User: My target is a putative bacterial lipoprotein: MKKILYGALTGFALFLVAGCTPKTPTAVSSTNEQKETAISTSETSSSVQQEATTTSEKTSAVAVSLEKVTTAFEKKYPEAKITSLQLDTDFGRYFYEIEGVDQQKEYQVEVNAETGEFTKEKVETLDADEQNGVKMQEEALDLTNIISREQATTLAEKAAKVGQATDWKLEKELGITYWEVKVKEGQQKIEVKIDAHSGKILTTERDD

The starting design is a 65-residue minibinder: QDEDESESERRRRRRERFERFQQFMRDFNRRLRPVERNGDPREREEARKQYRQLRRRFQRYLRQQ

Predicted complex (target, then binder):
Amino acid sequence: MKKILYGALTGFALFLVAGCTPKTPTAVSSTNEQKETAISTSETSSSVQQEATTTSEKTSAVAVSLEKVTTAFEKKYPEAKITSLQLDTDFGRYFYEIEGVDQQKEYQVEVNAETGEFTKEKVETLDADEQNGVKMQEEALDLTNIISREQATTLAEKAAKVGQATDWKLEKELGITYWEVKVKEGQQKIEVKIDAHSGKILTTERDD
Amino acid sequence: QDEDESESERRRRRRERFERFQQFMRDFNRRLRPVERNGDPREREEARKQYRQLRRRFQRYLRQQ
């Protein structure tokens, strides 16, 4: 059982590290990134005013703001840094899932988005290669001056062209803190990744 | 002179590395699905652990490019 998974991971990683260098597919996406960047810088602020106001006033099911929940997490775990924050729904109720790390441990919690109550908690010791600030340094989110969930929603729905946002996540990859927004159109899901500071579309992926 | 072009080049390369990372990890996640569906809880936890380690190693590799 462990051998099967270990062999697959080891073989895949060695093959990619040793031999893969193609750049060709990325060139096609560059044109869209330039267009999205320009729109995000100036025009998005104007568009978001209308959408953000309407969305914020009507979403009472998410009464606890992102700023409130991150403050509460940092107060409860003062030595930890948030590495992942997700707004999920289960049977029509919204909750935040927050992951954070300190130097030695990983914390995963759920927070009721209406009440702010911490409902679940899981604490694990970090793997040895993650300890002493390694995971913290690589994965801690930069939450200063990020675009709002409402702004990310508007940008993601524009990038997807059709559908409505249903799930929101903040993560960090390769030094970029980004929103991942799932936009649903019928049975299809489109994942849009957005630089959380610039609003630039990083990727748009269809689930097929 | 060349410094302006170098900064634009660095931004372009950073975005390219981000896209390569995302594509690699999505392909890798597809290979993990059978273990997540059919593995017992211990096998699933071990797969999650090895996934995190590989993700971190590949991030470090791409940053050095």

How does it sit on the target?

Expert: It has no reliably predicted placement. All structures and binding changes discussed here are computed, not measured. Each mutant is built on and compared with the best design so far, the incumbent.

User: What do R14→N, F21→S and R31→Q do?

Expert: All lie in helix 1, with no earlier contacts to assign. The mutant ranks far better and becomes the incumbent. N14 rests against target I176 and S21 hydrogen-bonds to target E173, while Q31 has no consistent partner. Smaller side chains may let the helix settle, though no single substitution can take the credit.

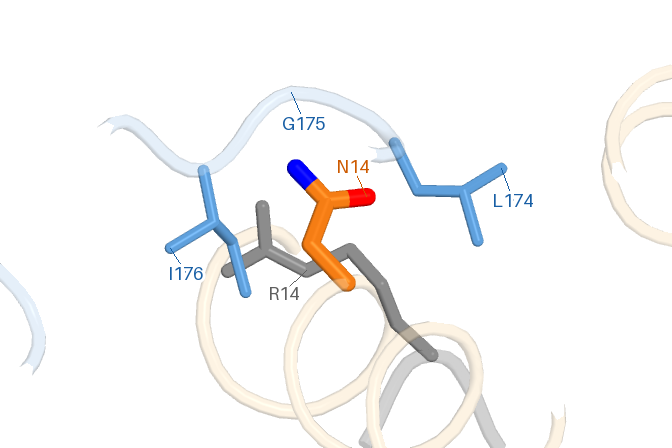
R14→N beside target L174, G175 and I176, with the old side chain gray, the new one orange and target residues blue. Throughout, dashed lines are the polar contacts of just the one model drawn; a bond that most other predictions lack is treated as absent in the text.

User: And Q23→E with F24→L?

Expert: In helix 1, Q23 has no regular partner and F24 lies against target L16. The pair is predicted to be neutral and is not kept. E23 stays free and L24 meets target F15, so leucine may serve as a comparable hydrophobic contact.

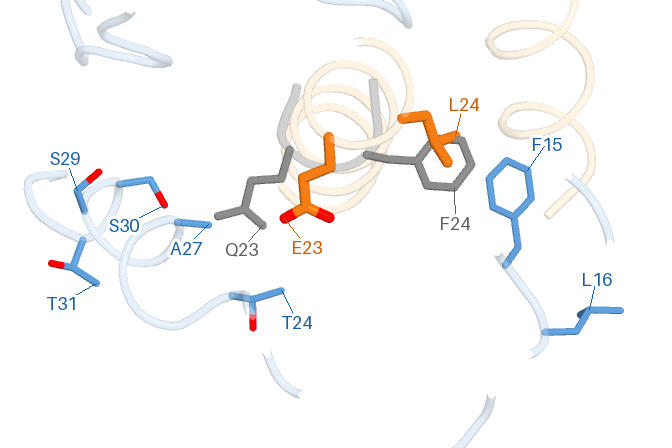
F24→L and Q23→E, with target residues including F15 and L16.

User: What about R56→K?

Expert: R56, in helix 2, forms salt bridges with target D129 and E130. Lysine is predicted to improve binding and is carried forward. It keeps both bridges and adds target D127 as the pose shifts, suggesting that its compact charged tip fits this acidic loop better.

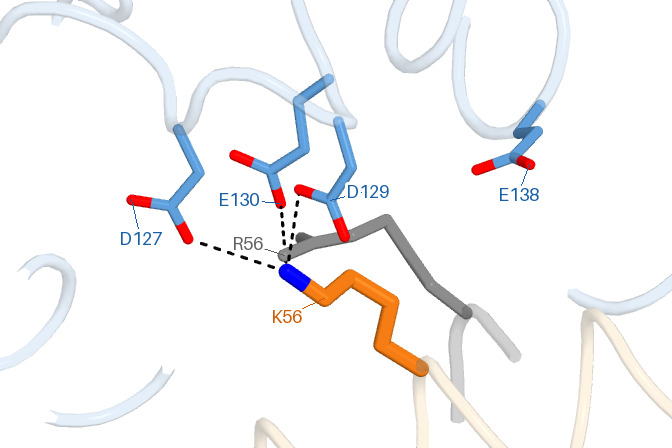
R56→K with target D127, D129, E130 and E138.

User: How does P34→A fare?

Expert: P34, in helix 1, makes no lasting target contact. This mutant is expected to be a stronger binder and takes over. A34 also has no partner, but binder F28 gains target L9 and F12, and binder Y51 gains F12. Removing proline plausibly regularizes the helix and repositions these aromatic residues.

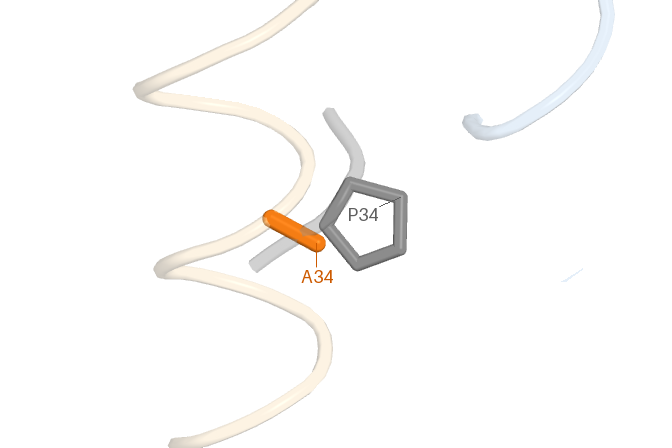
P34→A, with the old binder laid onto the new pose and no target residue close enough to draw.

User: What happens with Q59→R?

Expert: Q59, in helix 2, lies against target E173 and L174. Predicted affinity is far lower, so glutamine stays. Arginine retains L174 and bridges to target E138 and E139, but binder Q22 loses its hydrogen bond to E173, and binder F24 and Q31 lose packing. The new bridges may pull the binder out of position.

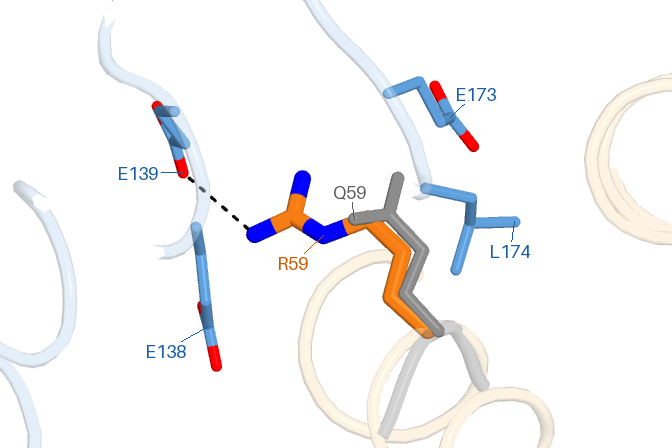
Q59→R with target E138, E139, E173 and L174, the old binder overlaid on the new pose.

User: And E43→D with R48→M?

Expert: Neither helix 2 residue consistently touches the target. The mutant ranks far worse and is dropped. It has no dependable placement, which the old contacts do not explain.

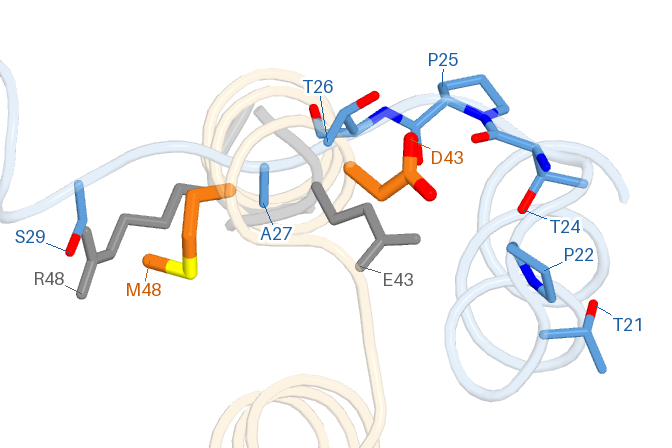
E43→D and R48→M laid onto the earlier pose, with target residues including T21, P22 and T24.

User: What does F18→W do?

Expert: F18, in helix 1, nestles among target E173, I176, Y178 and L202. Tryptophan is predicted to impair binding severely and is rejected. It adds target K193 and T203, but binder R17 and Q22 lose packing and S21 loses its hydrogen bond. The larger ring probably displaces its neighbors.

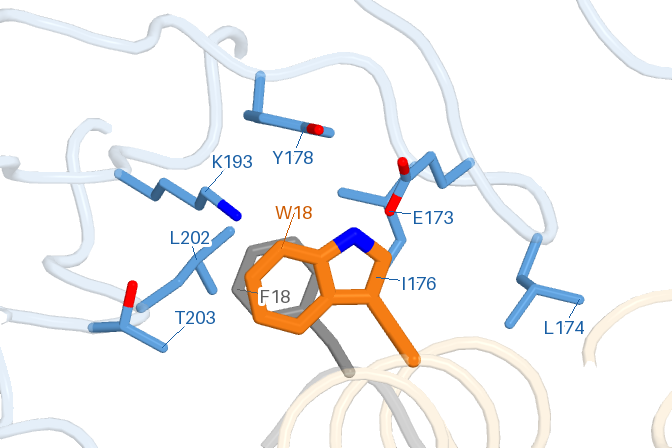
F18→W among target residues including E173, I176, Y178 and L202.

User: What about Q31→W?

Expert: In the incumbent, Q31 touches target L16. The mutant is expected to be a much weaker binder, so Q31 remains. W31 lies along target I201 through T204 in a different pose, suggesting that the original arrangement accommodates its bulk poorly.

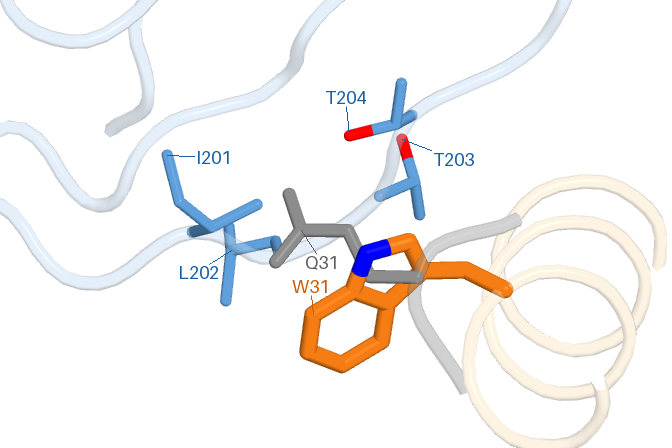
Q31→W with target I201 through T204, the old binder overlaid on the new pose.

User: And E43→D with F58→L?

Expert: E43 has no partner, while F58, in helix 2, contacts target L5. Predicted affinity is about unchanged, and the incumbent stands. Neither new residue holds the target, but a hydrogen bond from binder R55 to target Y178 may offset lost packing. Since D43 is tolerated here, R48→M becomes the likelier cause of the earlier setback.

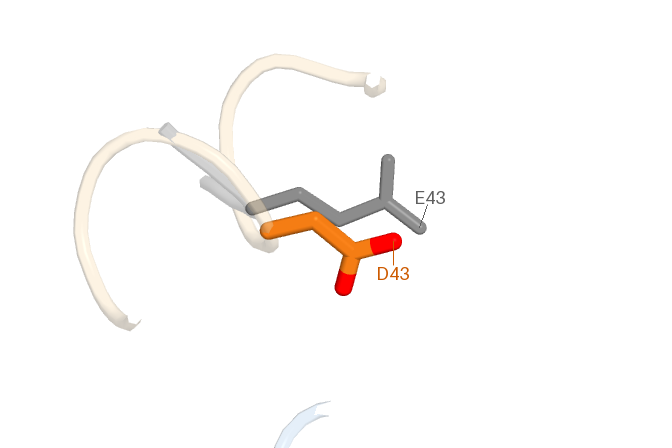
E43→D, with the old binder laid onto the new pose and no target residue within drawing range.

User: How about N14→H, E46→R and R48→K?

Expert: N14 rests on target I176, E46 in helix 2 grazes target F15, and R48 is free. The combination is predicted to be deleterious and is set aside. H14 touches target G175 and I176, while R46 and K48 find no partner. These contacts do not reveal the cause.

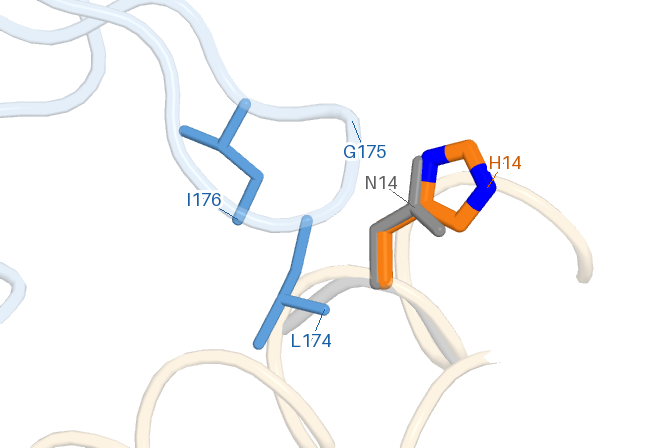
N14→H with target L174, G175 and I176, the old binder overlaid on the new pose.

User: What does E43→W do?

Expert: E43 has no stable contact to lose. The mutant ranks far worse and is discarded. W43 makes none either, but binder Q31, Y51 and L54 lose their packing against target L16, F12 and A8, respectively. The harm seems indirect, through a loosened hold on the target's N-terminal helix.

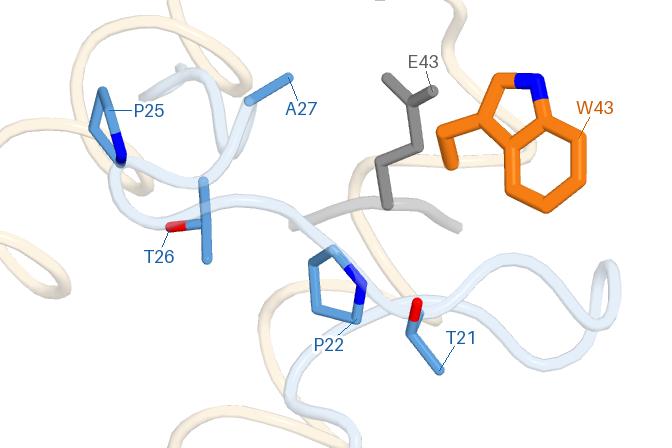
E43→W with target T21, P22, P25, T26 and A27.

User: And R44→H, E45→L and F58→D?

Expert: Of these helix 2 residues, only F58 engages the target, at L5. Predicted affinity is much lower, and none is kept. No reliable pose emerges. Placing a charge beside a hydrophobic surface could contribute, but the three effects cannot be separated.

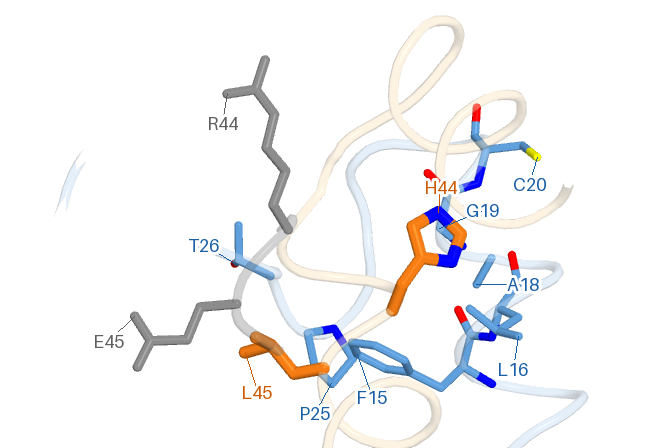
R44→H and E45→L laid onto the earlier pose, with target residues including F15 and L16.

User: What about R15→Y with N29→R?

Expert: In helix 1, R15 touches target L202 and the similarly charged K200, while N29 is free. The pair is predicted to be beneficial and joins the incumbent. Y15 keeps those contacts, adds target I176 and hydrogen-bonds to target D195. R29 bridges to target E205 despite the positive K193 nearby, and binder R33 also gains E205. Relieved repulsion at position 15 and the new bridges may both help.

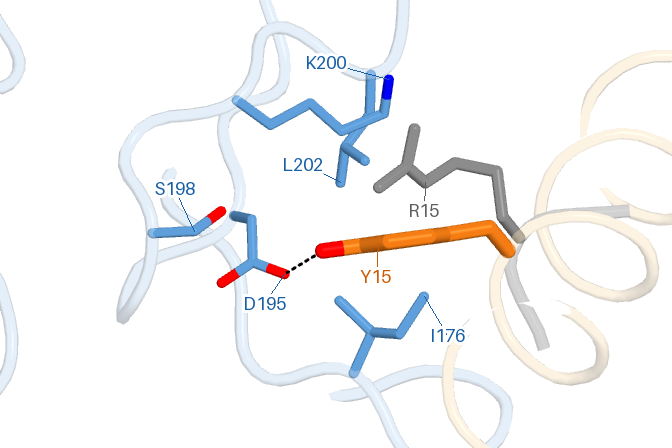
R15→Y with target I176, D195, S198, K200 and L202.

User: How do F18→W, Q50→E and F58→I fare?

Expert: F18 occupies its patch around target Y178, Q50 in helix 2 touches target F15, and F58 is now free. The mutant ranks worse and is not retained. W18 hydrogen-bonds to target T203, E50 bonds to the backbone of target I4 and L5, and I58 brushes target L14. Binder S21 and Q22 lose their bonds to target E173. The S21 loss echoes F18→W alone, making tryptophan a plausible cause.

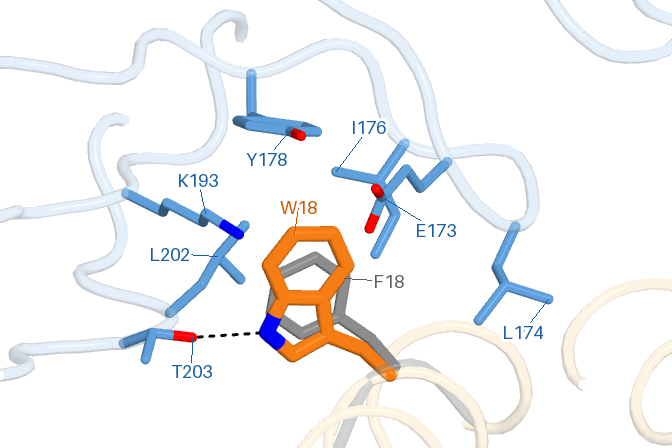
F18→W with target residues including E173, Y178 and T203, the old binder overlaid on the new pose.

User: What does Q59→R do on this incumbent?

Expert: Q59 still lies against target E173 and L174. The substitution is again predicted to impair binding and is left out. R59 bridges to target E139, while binder K56 and R60 lose bridges to target D129 and E138, respectively. Once more, the new pairing appears to cost existing ones.

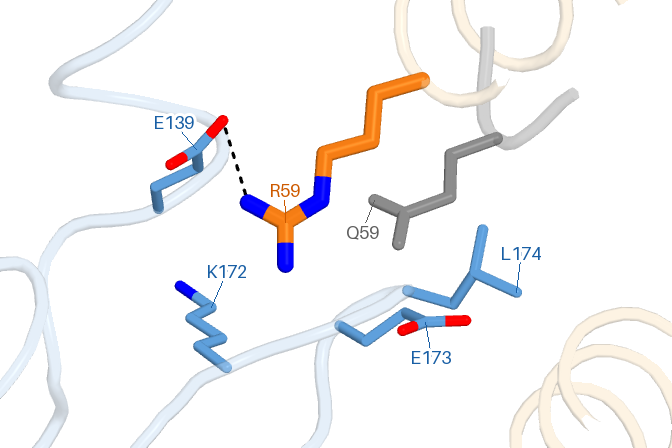
Q59→R with target E139, K172, E173 and L174.

User: And R33→W?

Expert: R33, in helix 1, forms salt bridges with target E191, E205 and D207. The mutant ranks about the same, so arginine stays. Tryptophan lies against the same three residues, and its packing may compensate for the lost charge pairing.

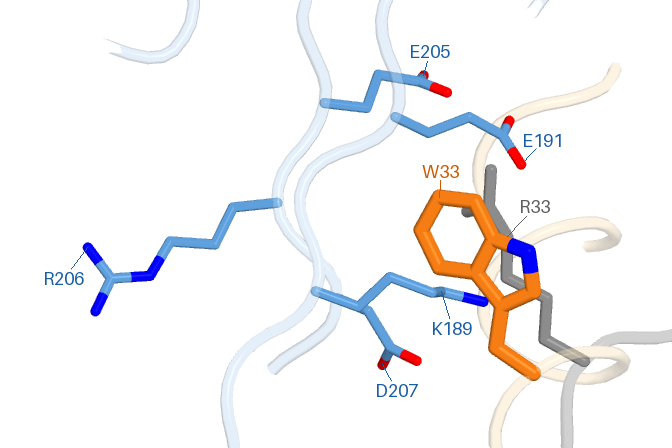
R33→W with target K189, E191, E205, R206 and D207.

User: What about Y15→L?

Expert: Y15 contacts target I176, K200 and L202 and hydrogen-bonds to D195. Leucine is predicted to be neutral and is not adopted. It keeps only I176, but binder R11 gains a salt bridge to target D195, perhaps making up the difference. Tyrosine's hydrogen bond therefore seems dispensable.

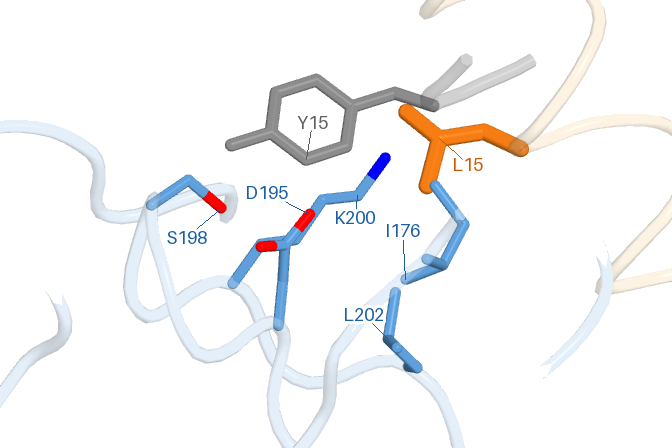
Y15→L with target I176, D195, S198, K200 and L202.

User: Which design ranks best overall?

Expert: The incumbent carrying R14→N, R15→Y, F21→S, N29→R, R31→Q, P34→A and R56→K ranks far better than the start and has a confidently predicted interface. Its sequence is: QDEDESESERRRRNYERFERSQQFMRDFRRQLRAVERNGDPREREEARKQYRQLRKRFQRYLRQQ

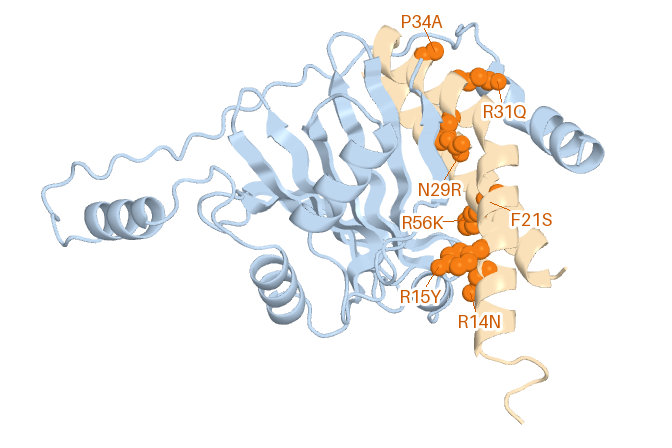
The whole final complex, with the target pale blue, the binder pale orange and side chains that differ from the start as orange spheres.

User: What does this target want from a binder?

Expert: The predictions favor a helix 1 that covers the target's I176, Y178 and L202 patch with phenylalanine at 18, supported by N14 and tyrosine or leucine at 15. Alongside, the polar S21 and Q22 hydrogen-bond to target E173. Binder F28, Q31, Y51 and L54 cover the hydrophobic target residues F12, F15 and L16, and alanine is preferred to proline at binder position 34.

Positive side chains suit the acidic patches: binder K56 meets target D127, D129 and E130, binder R60 and R63 meet E138, and binder R29 and R33 meet E205, although 33 also tolerates tryptophan.

The predictions disfavor tryptophan at binder positions 18, 31 and 43, and arginine in place of Q59. They also suggest caution across binder positions 43 to 48, where substitutions can upset the pose despite little direct contact with the target.